# Reshaping a nanobody against a YraN family protein

An arginine, long and positively charged, stands out from a strand of the target, a YraN family protein from Paenibacillaceae. The binder is a nanobody whose CDR3 loop lies along that strand. All structures and effects described here come from computational prediction, and real binding may differ.

Target sequence: MDETKKAGGASRSGGFDRRKRAGREAEEAAAKYLAAQGYAIIERNWRCRTGEIDLIAADGGVLVFVEVRSRRNPSRFGSAVEAFSSAKQAQVRSVASVYLAMSRQQARPVRFDAIAVTFGRDGSVSELRHIPGAF

Starting nanobody: QVQLQESGGGLVQAGGSLRLSCAASRSRLSLIRTNWYRQPPGMQRELVATIRDNGGTTYADSVKGRFTISRDRARNTVYLQMNSLKPEDTGVYYCNAQYYDRGSRDHILYWGQGTQVTVSS

This is the structural model for those sequences.
Amino acid sequence: MDETKKAGGASRSGGFDRRKRAGREAEEAAAKYLAAQGYAIIERNWRCRTGEIDLIAADGGVLVFVEVRSRRNPSRFGSAVEAFSSAKQAQVRSVASVYLAMSRQQARPVRFDAIAVTFGRDGSVSELRHIPGAF
Amino acid sequence: QVQLQESGGGLVQAGGSLRLSCAASRSRLSLIRTNWYRQPPGMQRELVATIRDNGGTTYADSVKGRFTISRDRARNTVYLQMNSLKPEDTGVYYCNAQYYDRGSRDHILYWGQGTQVTVSS
């Protein structure tokens, strides 16, 4: 195992640690939001060789694959949802296909959602935007 | 974008009352619900009360019978009337409001900045 790669990554910058914490906080905010809407949270950070999906949830009979985005620093004027790149969309669809096959749920209706979480200057969530069927 | 501003917090003796306000800026978005949360010292934020656009309300068990959520549509403001206050009601109270954008079909949740409530024994 290459411990120097892990140590180098972990010690490289405070910005990396903030993004990792922001990602976990955004995912938690998204999961709490979805649960409050009546979704069942099935998986978090589910991964395979081709990538990772932030959340997998059920909206009734519909299996929902959710990608979560965050902005950490509070300098932004107004909120904006960053568009997911074509490459990221393809990655999420690939991971979802693997999940469906492994869980034997290929016949289940599916949906791909985006959630954008904006943090205010005090580090708390100021806006959460949920885009059902984003891709 | 909707701005939410909480007010009405303060210091009150146990057994007393406070009314919190959550004032929302005007918006073309369709309001779905407004919630009050609280964050006690050193604890996680917890849901206290909800009012839906149809007027339906729900309450956490710890506040049922003591707290009442209501809405003044003309002022675009949601209130939390807090009676029979206890020291364990101490915390920062936050409102949030969930909207629906009919044009983009987005669901948007906005949070206020919070107002401190301190209940002394």
């Amino acid at each position: 195992m290459d411990e120097t790669k892990k140590a180098g990554g972990a010690s490289r910058s405070g910005g990396f640690d903030r993004r990792k914490r922001a990602g976990r906080e955004a995912e938690e905010a998204a999961a709490k939001y979805l649960a409050a809407q009546g979704y069942a949270i099935i998986e978090r950070n589910w991964r395979c060789r081709t990538g990772e999906i932030d959340l997998i949830a059920a909206d009734g009979g519909v299996l929902v694959f959710v990608e979560v985005r965050s902005r950490r620093n509070p300098s932004r004027f107004g909120s904006a949802v960053e568009a997911f790149s074509s490459a990221k969309q393809a990655q999420v669809r690939s991971v979802a296909s693997v999940y469906l096959a492994m869980s034997r749920q290929q016949a289940r209706p599916v949906r791909f959602d985006a959630i954008a979480v904006t943090f205010g200057r005090d580090g708390s969530v100021s806006e959460l935007r949920h885009i059902p069927g984003a891709f | 974008q909707v701005q939410l501003q909480e007010s009405g917090g303060g210091l009150v003796q146990a057994g007393g009352s406070l009314r919190l306000s959550c004032a929302a800026s005007r918006s073309r978005l369709s309001l779905i619900r407004t919630n009050w949360y609280r964050q006690p010292p050193g604890m996680q934020r917890e849901l206290v009360a909800t009012i839906r656009d149809n007027g339906g309300t729900t309450y956490a068990d710890s506040v049922k019978g003591r707290f009442t959520i209501s809405r003044d549509r003309a002022r675009n403001t949601v209130y939390l009337q807090m009676n029979s206050l206890k020291p364990e009601d101490t915390g920062v109270y936050y409102c949030n409001a969930q909207y629906y954008d009919r044009g983009s079909r987005d669901h948007i949740l906005y949070w206020g900045q919070g107002t401190q409530v301190t209940v002394s024994s």

Numbering is sequential along each chain, with no antibody scheme. At the start, the binder's His107, Leu109 and Trp111 form backbone hydrogen bonds with the target's His130, Leu128 and Ser126, respectively. Binder Asp106 makes a salt bridge with the arginine, Arg129.

Every replacement is in the binder, and each variant is compared with the incumbent, the best design so far.

## His107 to Phe

How does replacing His107 with Phe change affinity for the target?

Result: The prediction is that it falls. Both CDR3 residues bond to the backbone of target His130 and rest against Pro132, so the contacts do not explain the loss. The starting design remains the incumbent.

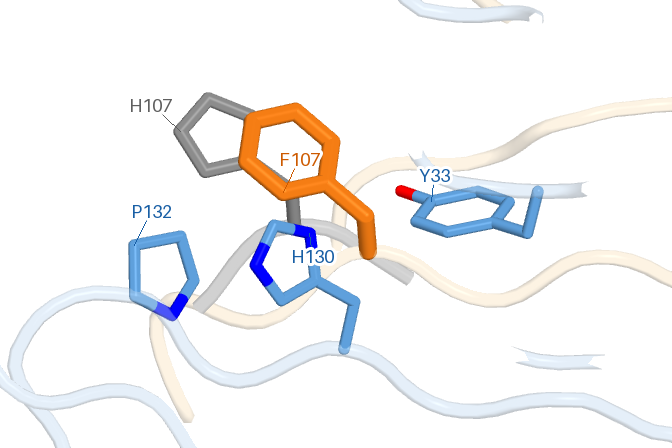
His107 to Phe near target Tyr33, His130 and Pro132, with the old side chain gray, the new one orange and target residues blue. These views use one predicted model apiece and draw its polar contacts as dashes; only those that persist from model to model count as bonds in the text.

## Asp106 to Asn and Leu109 to Met

If the binder carried Asn for Asp106 and Met for Leu109, would it bind more strongly?

Result: No, it is expected to bind more weakly. Neutral Asn106 still meets target Ile131 but loses the salt bridge and packing with Arg129. Met109 keeps the backbone bond and adds packing against target Tyr33 and Leu128. Their separate effects are unknown, and neither is kept.

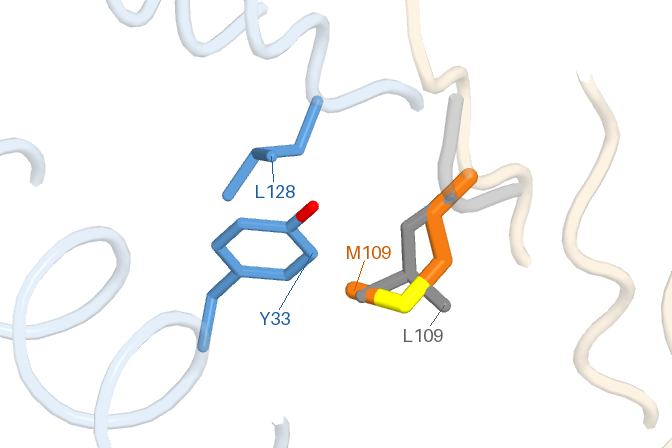
Leu109 to Met beside target Tyr33 and Leu128.

## Asp106 to Ser

Is binding preserved, improved or reduced when Asp106 becomes Ser?

Result: Greatly improved, according to the prediction. Ser106 gives up the salt bridge and packing with target Arg129, retaining only its contact with Ile131. The contacts do not account for the gain, though a smaller side chain may let the loop settle better. This variant becomes the incumbent.

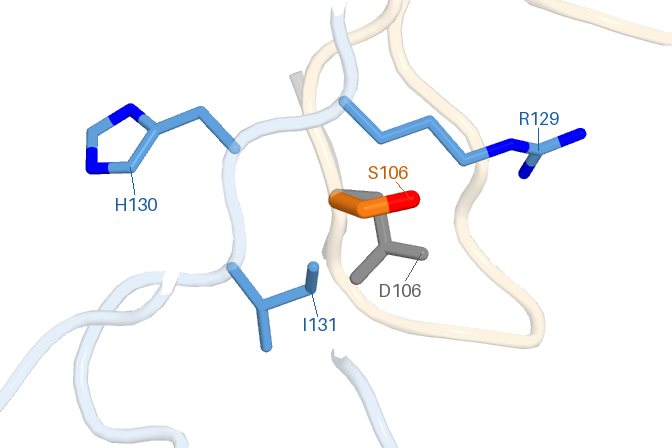
Asp106 to Ser beside target Arg129, His130 and Ile131.

## His107 to Phe, alongside Ser106

With Ser106 in place, how does replacing His107 with Phe change affinity?

Result: Predicted affinity rises. Position 107 keeps the same contacts with target His130 and Pro132, but elsewhere binder Asp101 gains a salt bridge and Ser104 a hydrogen bond, both with target Arg129. The same replacement hurt beside Asp106, which suggests that its value depends on how the neighboring loop sits. Phe107 joins the incumbent.

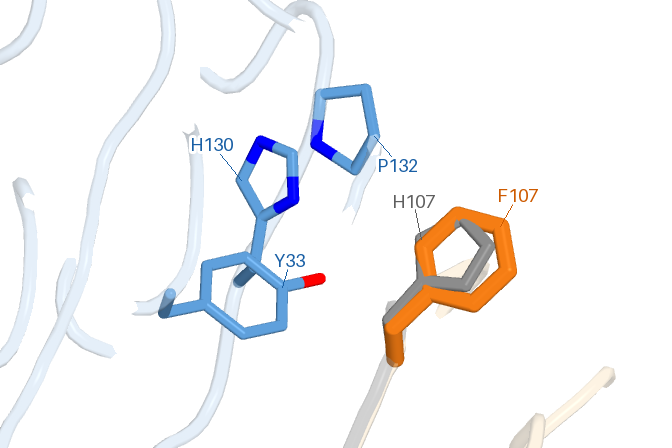
His107 to Phe near target Tyr33, His130 and Pro132.

## Phe107 to Gln

Would Gln in place of Phe107 strengthen binding?

Result: No, modelled binding weakens. The backbone bond to target His130 survives, but the packing against Pro132 disappears. A flexible polar chain probably covers proline less well than a flat ring does. Phe107 stays.

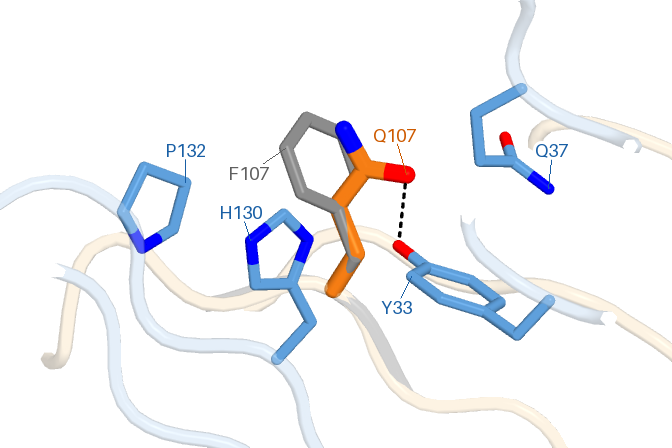
Phe107 to Gln with target Tyr33, Gln37, His130 and Pro132.

## Phe107 to Tyr

Does changing Phe107 to Tyr preserve, improve or reduce binding?

Result: Predicted binding is roughly preserved. Tyr keeps the ring against target Pro132 and the backbone bond to His130, and its hydroxyl finds no apparent partner. The incumbent is unchanged.

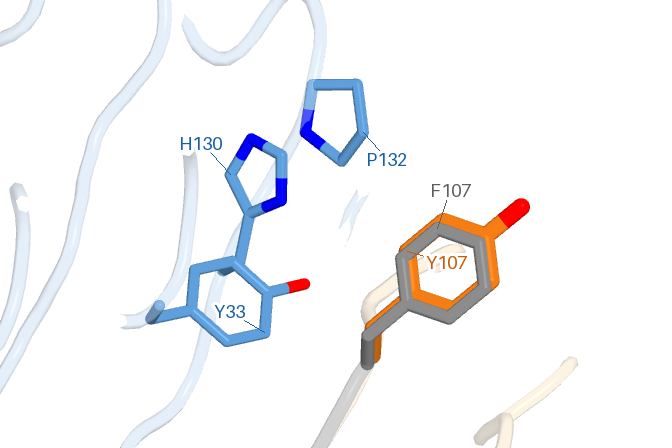
Phe107 to Tyr near target Tyr33, His130 and Pro132.

## Gln98 to Glu

What does replacing Gln98 with Glu do to affinity?

Result: Computed affinity drops sharply. Gln98, in CDR3, hydrogen-bonds to Gln37 on a target helix, whereas Glu only grazes it. Binder Ser104 also loses its bond to target Arg129. Glu trades a hydrogen-bond donor for a negative charge, which may suit this spot poorly and unsettle the loop. Gln98 is retained.

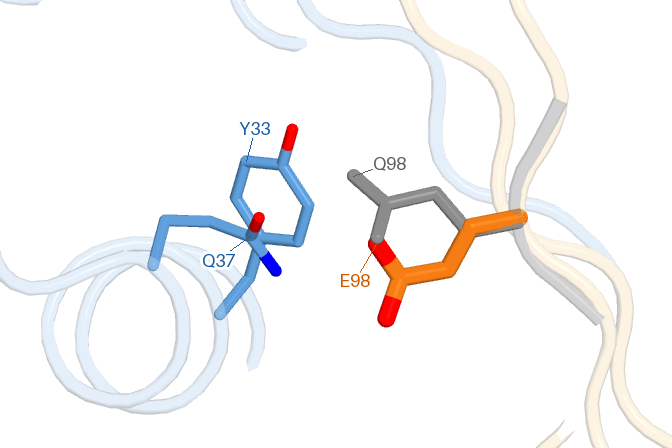
Gln98 to Glu near target Tyr33 and Gln37.

## Ser106 to Asn

If Ser106 became Asn, would binding get stronger?

Result: No, it is predicted to be far weaker. In the incumbent, Ser106 now hydrogen-bonds to target Arg129 and nestles against it and Ile131. With Asn, the binder cannot be placed reliably on the target, perhaps because the larger side chain crowds this space. Ser106 stays.

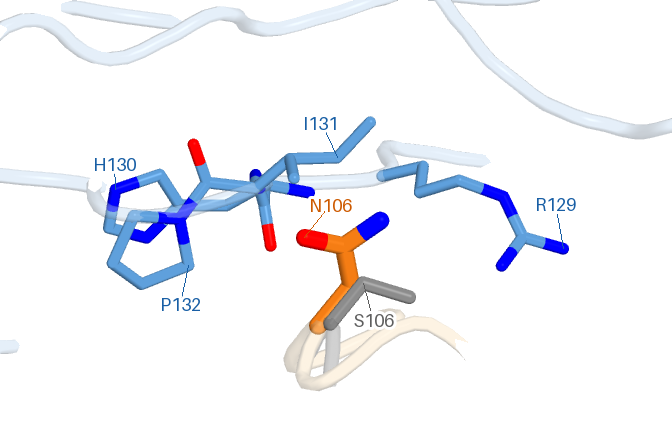
Ser106 to Asn, laid onto the earlier design's pose, with target Arg129, His130, Ile131 and Pro132.

## Arg33 to Lys and Ser104 to Ala

Is binding preserved, improved or reduced when the binder's Arg33 becomes Lys and Ser104 becomes Ala?

Result: Expected binding improves. In CDR1, Lys33 only brushes target Gln37, as Arg did. In CDR3, Ala104 loses the hydrogen bond to target Arg129 and makes just glancing contact with it and Ile131. These contacts do not explain the gain, and neither replacement can be credited alone. Both enter the incumbent.

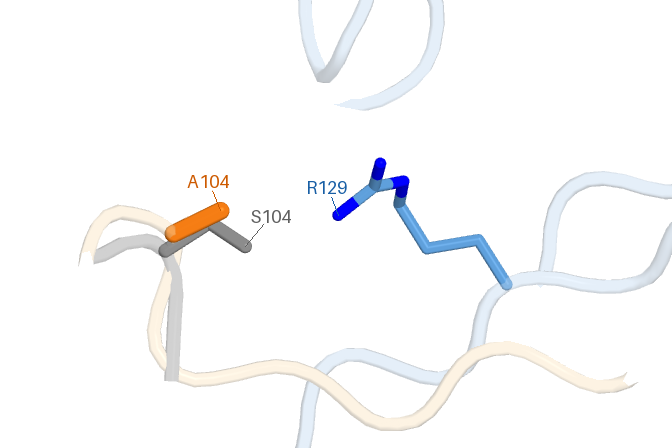
Ser104 to Ala near target Arg129.

## Arg105 to Tyr and Ile108 to His

How does affinity respond to replacing Arg105 with Tyr and Ile108 with His?

Result: Predicted affinity declines. Position 105 skims target Ile131 and Pro132 either way. Ile108 lies against target Glu127 and Arg129, while His leaves Glu127 and hydrogen-bonds to Arg129. Meanwhile, binder Asp101 and Ser106 lose their hold on that arginine. His may be competing for it, though Tyr105 could also contribute. Both are dropped.

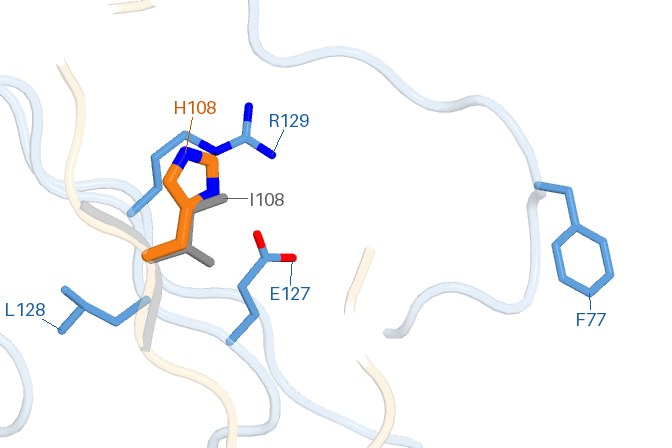
Ile108 to His with target Phe77, Glu127, Leu128 and Arg129.

## Phe107 to Asn

Would the binder hold more tightly with Asn in place of Phe107?

Result: No, the computed binding is weaker. Like Gln, Asn keeps the backbone bond to target His130 but loses Pro132, supporting the inference that a ring matters here. The incumbent stands.

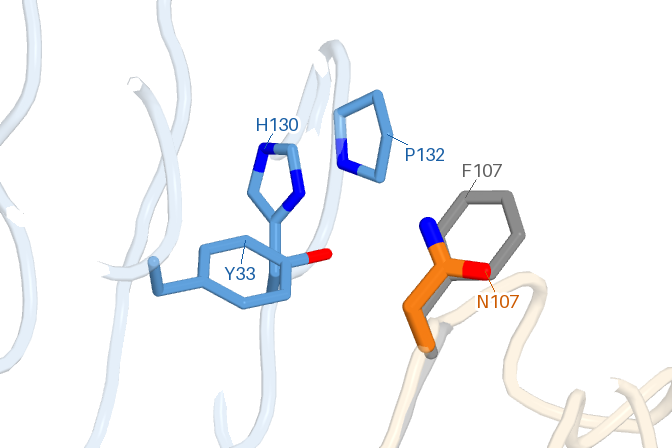
Phe107 to Asn near target Tyr33, His130 and Pro132.

## Arg105 to Pro

Does changing Arg105 to Pro preserve, improve or reduce binding?

Result: Binding is expected to stay about the same. Arg105 has only faint contact with target Ile131 and Pro132, and Pro keeps a light touch on Ile131. This side chain seems to contribute little. Arg105 remains.

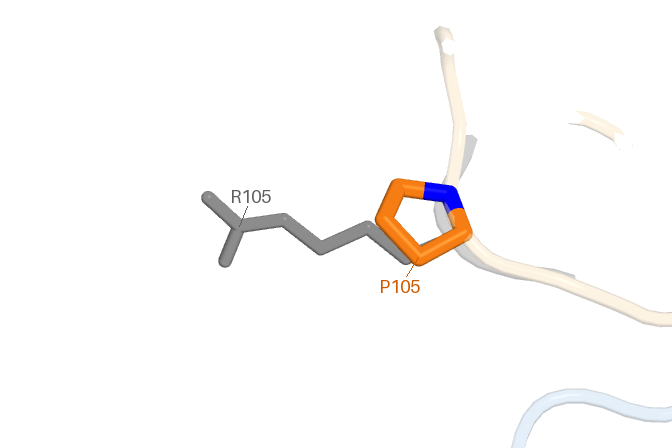
Arg105 to Pro, with no target residue close enough to be drawn.

## Ser106 to Trp and Phe107 to Asn

How does replacing Ser106 with Trp and Phe107 with Asn change affinity?

Result: Modelled affinity falls steeply. The old residues engage target Arg129, His130, Ile131 and Pro132, but the variant has no dependable bound position. Asn107 alone costs less, so bulky Trp106 probably adds to the damage. Neither is carried forward.

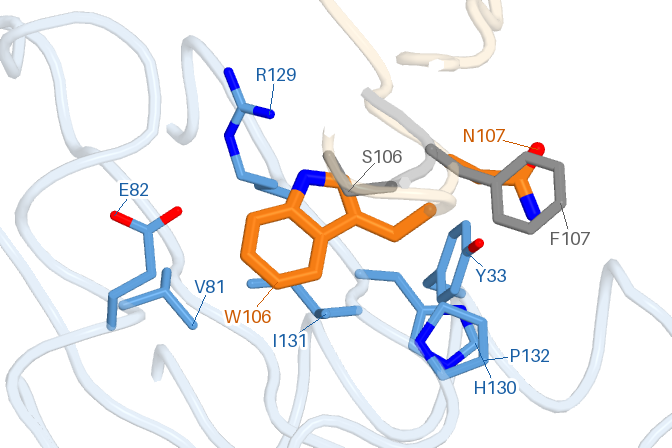
Ser106 to Trp and Phe107 to Asn, laid onto the earlier design's pose, with target residues including Arg129, His130, Ile131 and Pro132.

## Leu109 to Trp

If Leu109 became Trp, would binding strengthen?

Result: No, predicted binding hardly moves. Trp keeps the backbone bond to target Leu128 and reaches Tyr33 and Ala36 on the helix. There seems to be room for a large ring, but no clear reward. Leu109 stays.

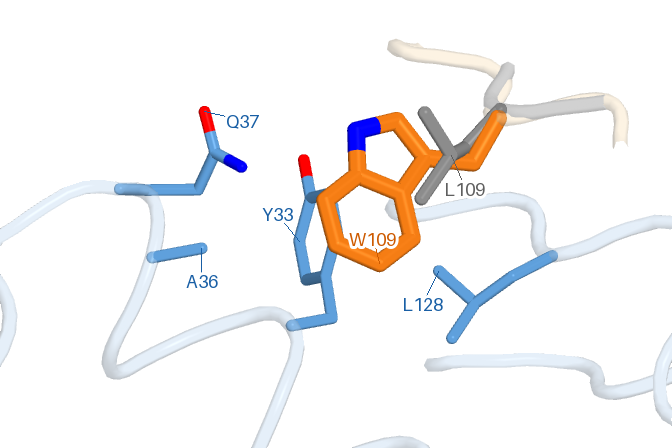
Leu109 to Trp with target Tyr33, Ala36, Gln37 and Leu128.

## Ile108 to Asp

Is binding preserved, improved or reduced when Ile108 becomes Asp?

Result: Reduced, in the prediction. Asp keeps contact with target Arg129 and adds a salt bridge to it, but loses the packing against Glu127. Ile's hydrocarbon side chain may be more useful because it spans both residues, and Glu127 may also repel Asp. Ile108 is retained.

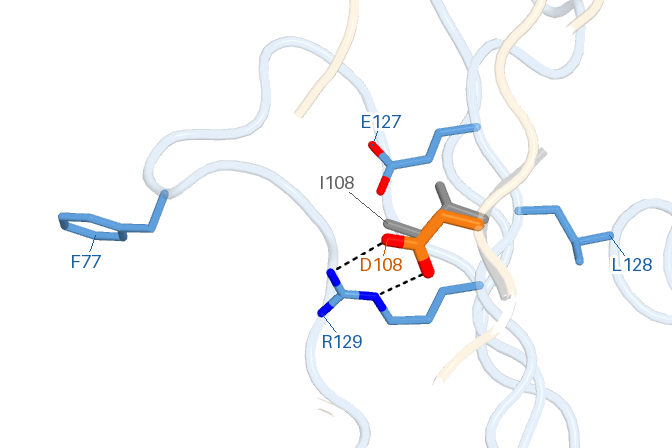
Ile108 to Asp with target Phe77, Glu127, Leu128 and Arg129.

## What this target wants from a binder

The best design overall carries Arg33 to Lys, Ser104 to Ala, Asp106 to Ser and His107 to Phe. It has a confidently modelled interface and is predicted to bind far better than the start.

Final nanobody: QVQLQESGGGLVQAGGSLRLSCAASRSRLSLIKTNWYRQPPGMQRELVATIRDNGGTTYADSVKGRFTISRDRARNTVYLQMNSLKPEDTGVYYCNAQYYDRGARSFILYWGQGTQVTVSS

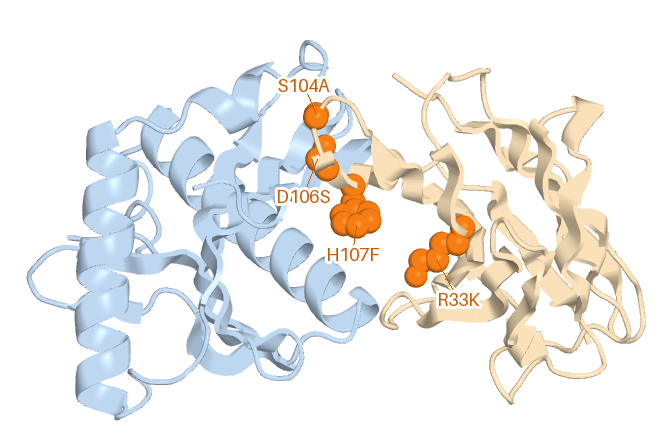
The final complex, with the target pale blue, the binder pale orange and side chains that differ from the start as orange spheres.

The predictions favor a binder that pairs its backbone with the target strand through positions 107, 109 and 111, while Tyr110 rests on target Glu127 and Trp111 on Val125. Around target Arg129, they favor the Asp101 salt bridge, a small hydrogen-bonding Ser at 106 and hydrophobic Ile at 108. Beside Ser106, position 107 does best with Phe or Tyr against target Pro132. Binder positions 105 and 109 appear more tolerant.

The predictions argue against larger residues at 106, Gln or Asn at 107, and Asp at 108. They also disfavor Glu at 98, although Gln98's bond to target Gln37 is not among the final design's main contacts. A salt bridge to Arg129 is no guarantee of stronger predicted binding, and how the whole loop fits around that arginine appears to matter more.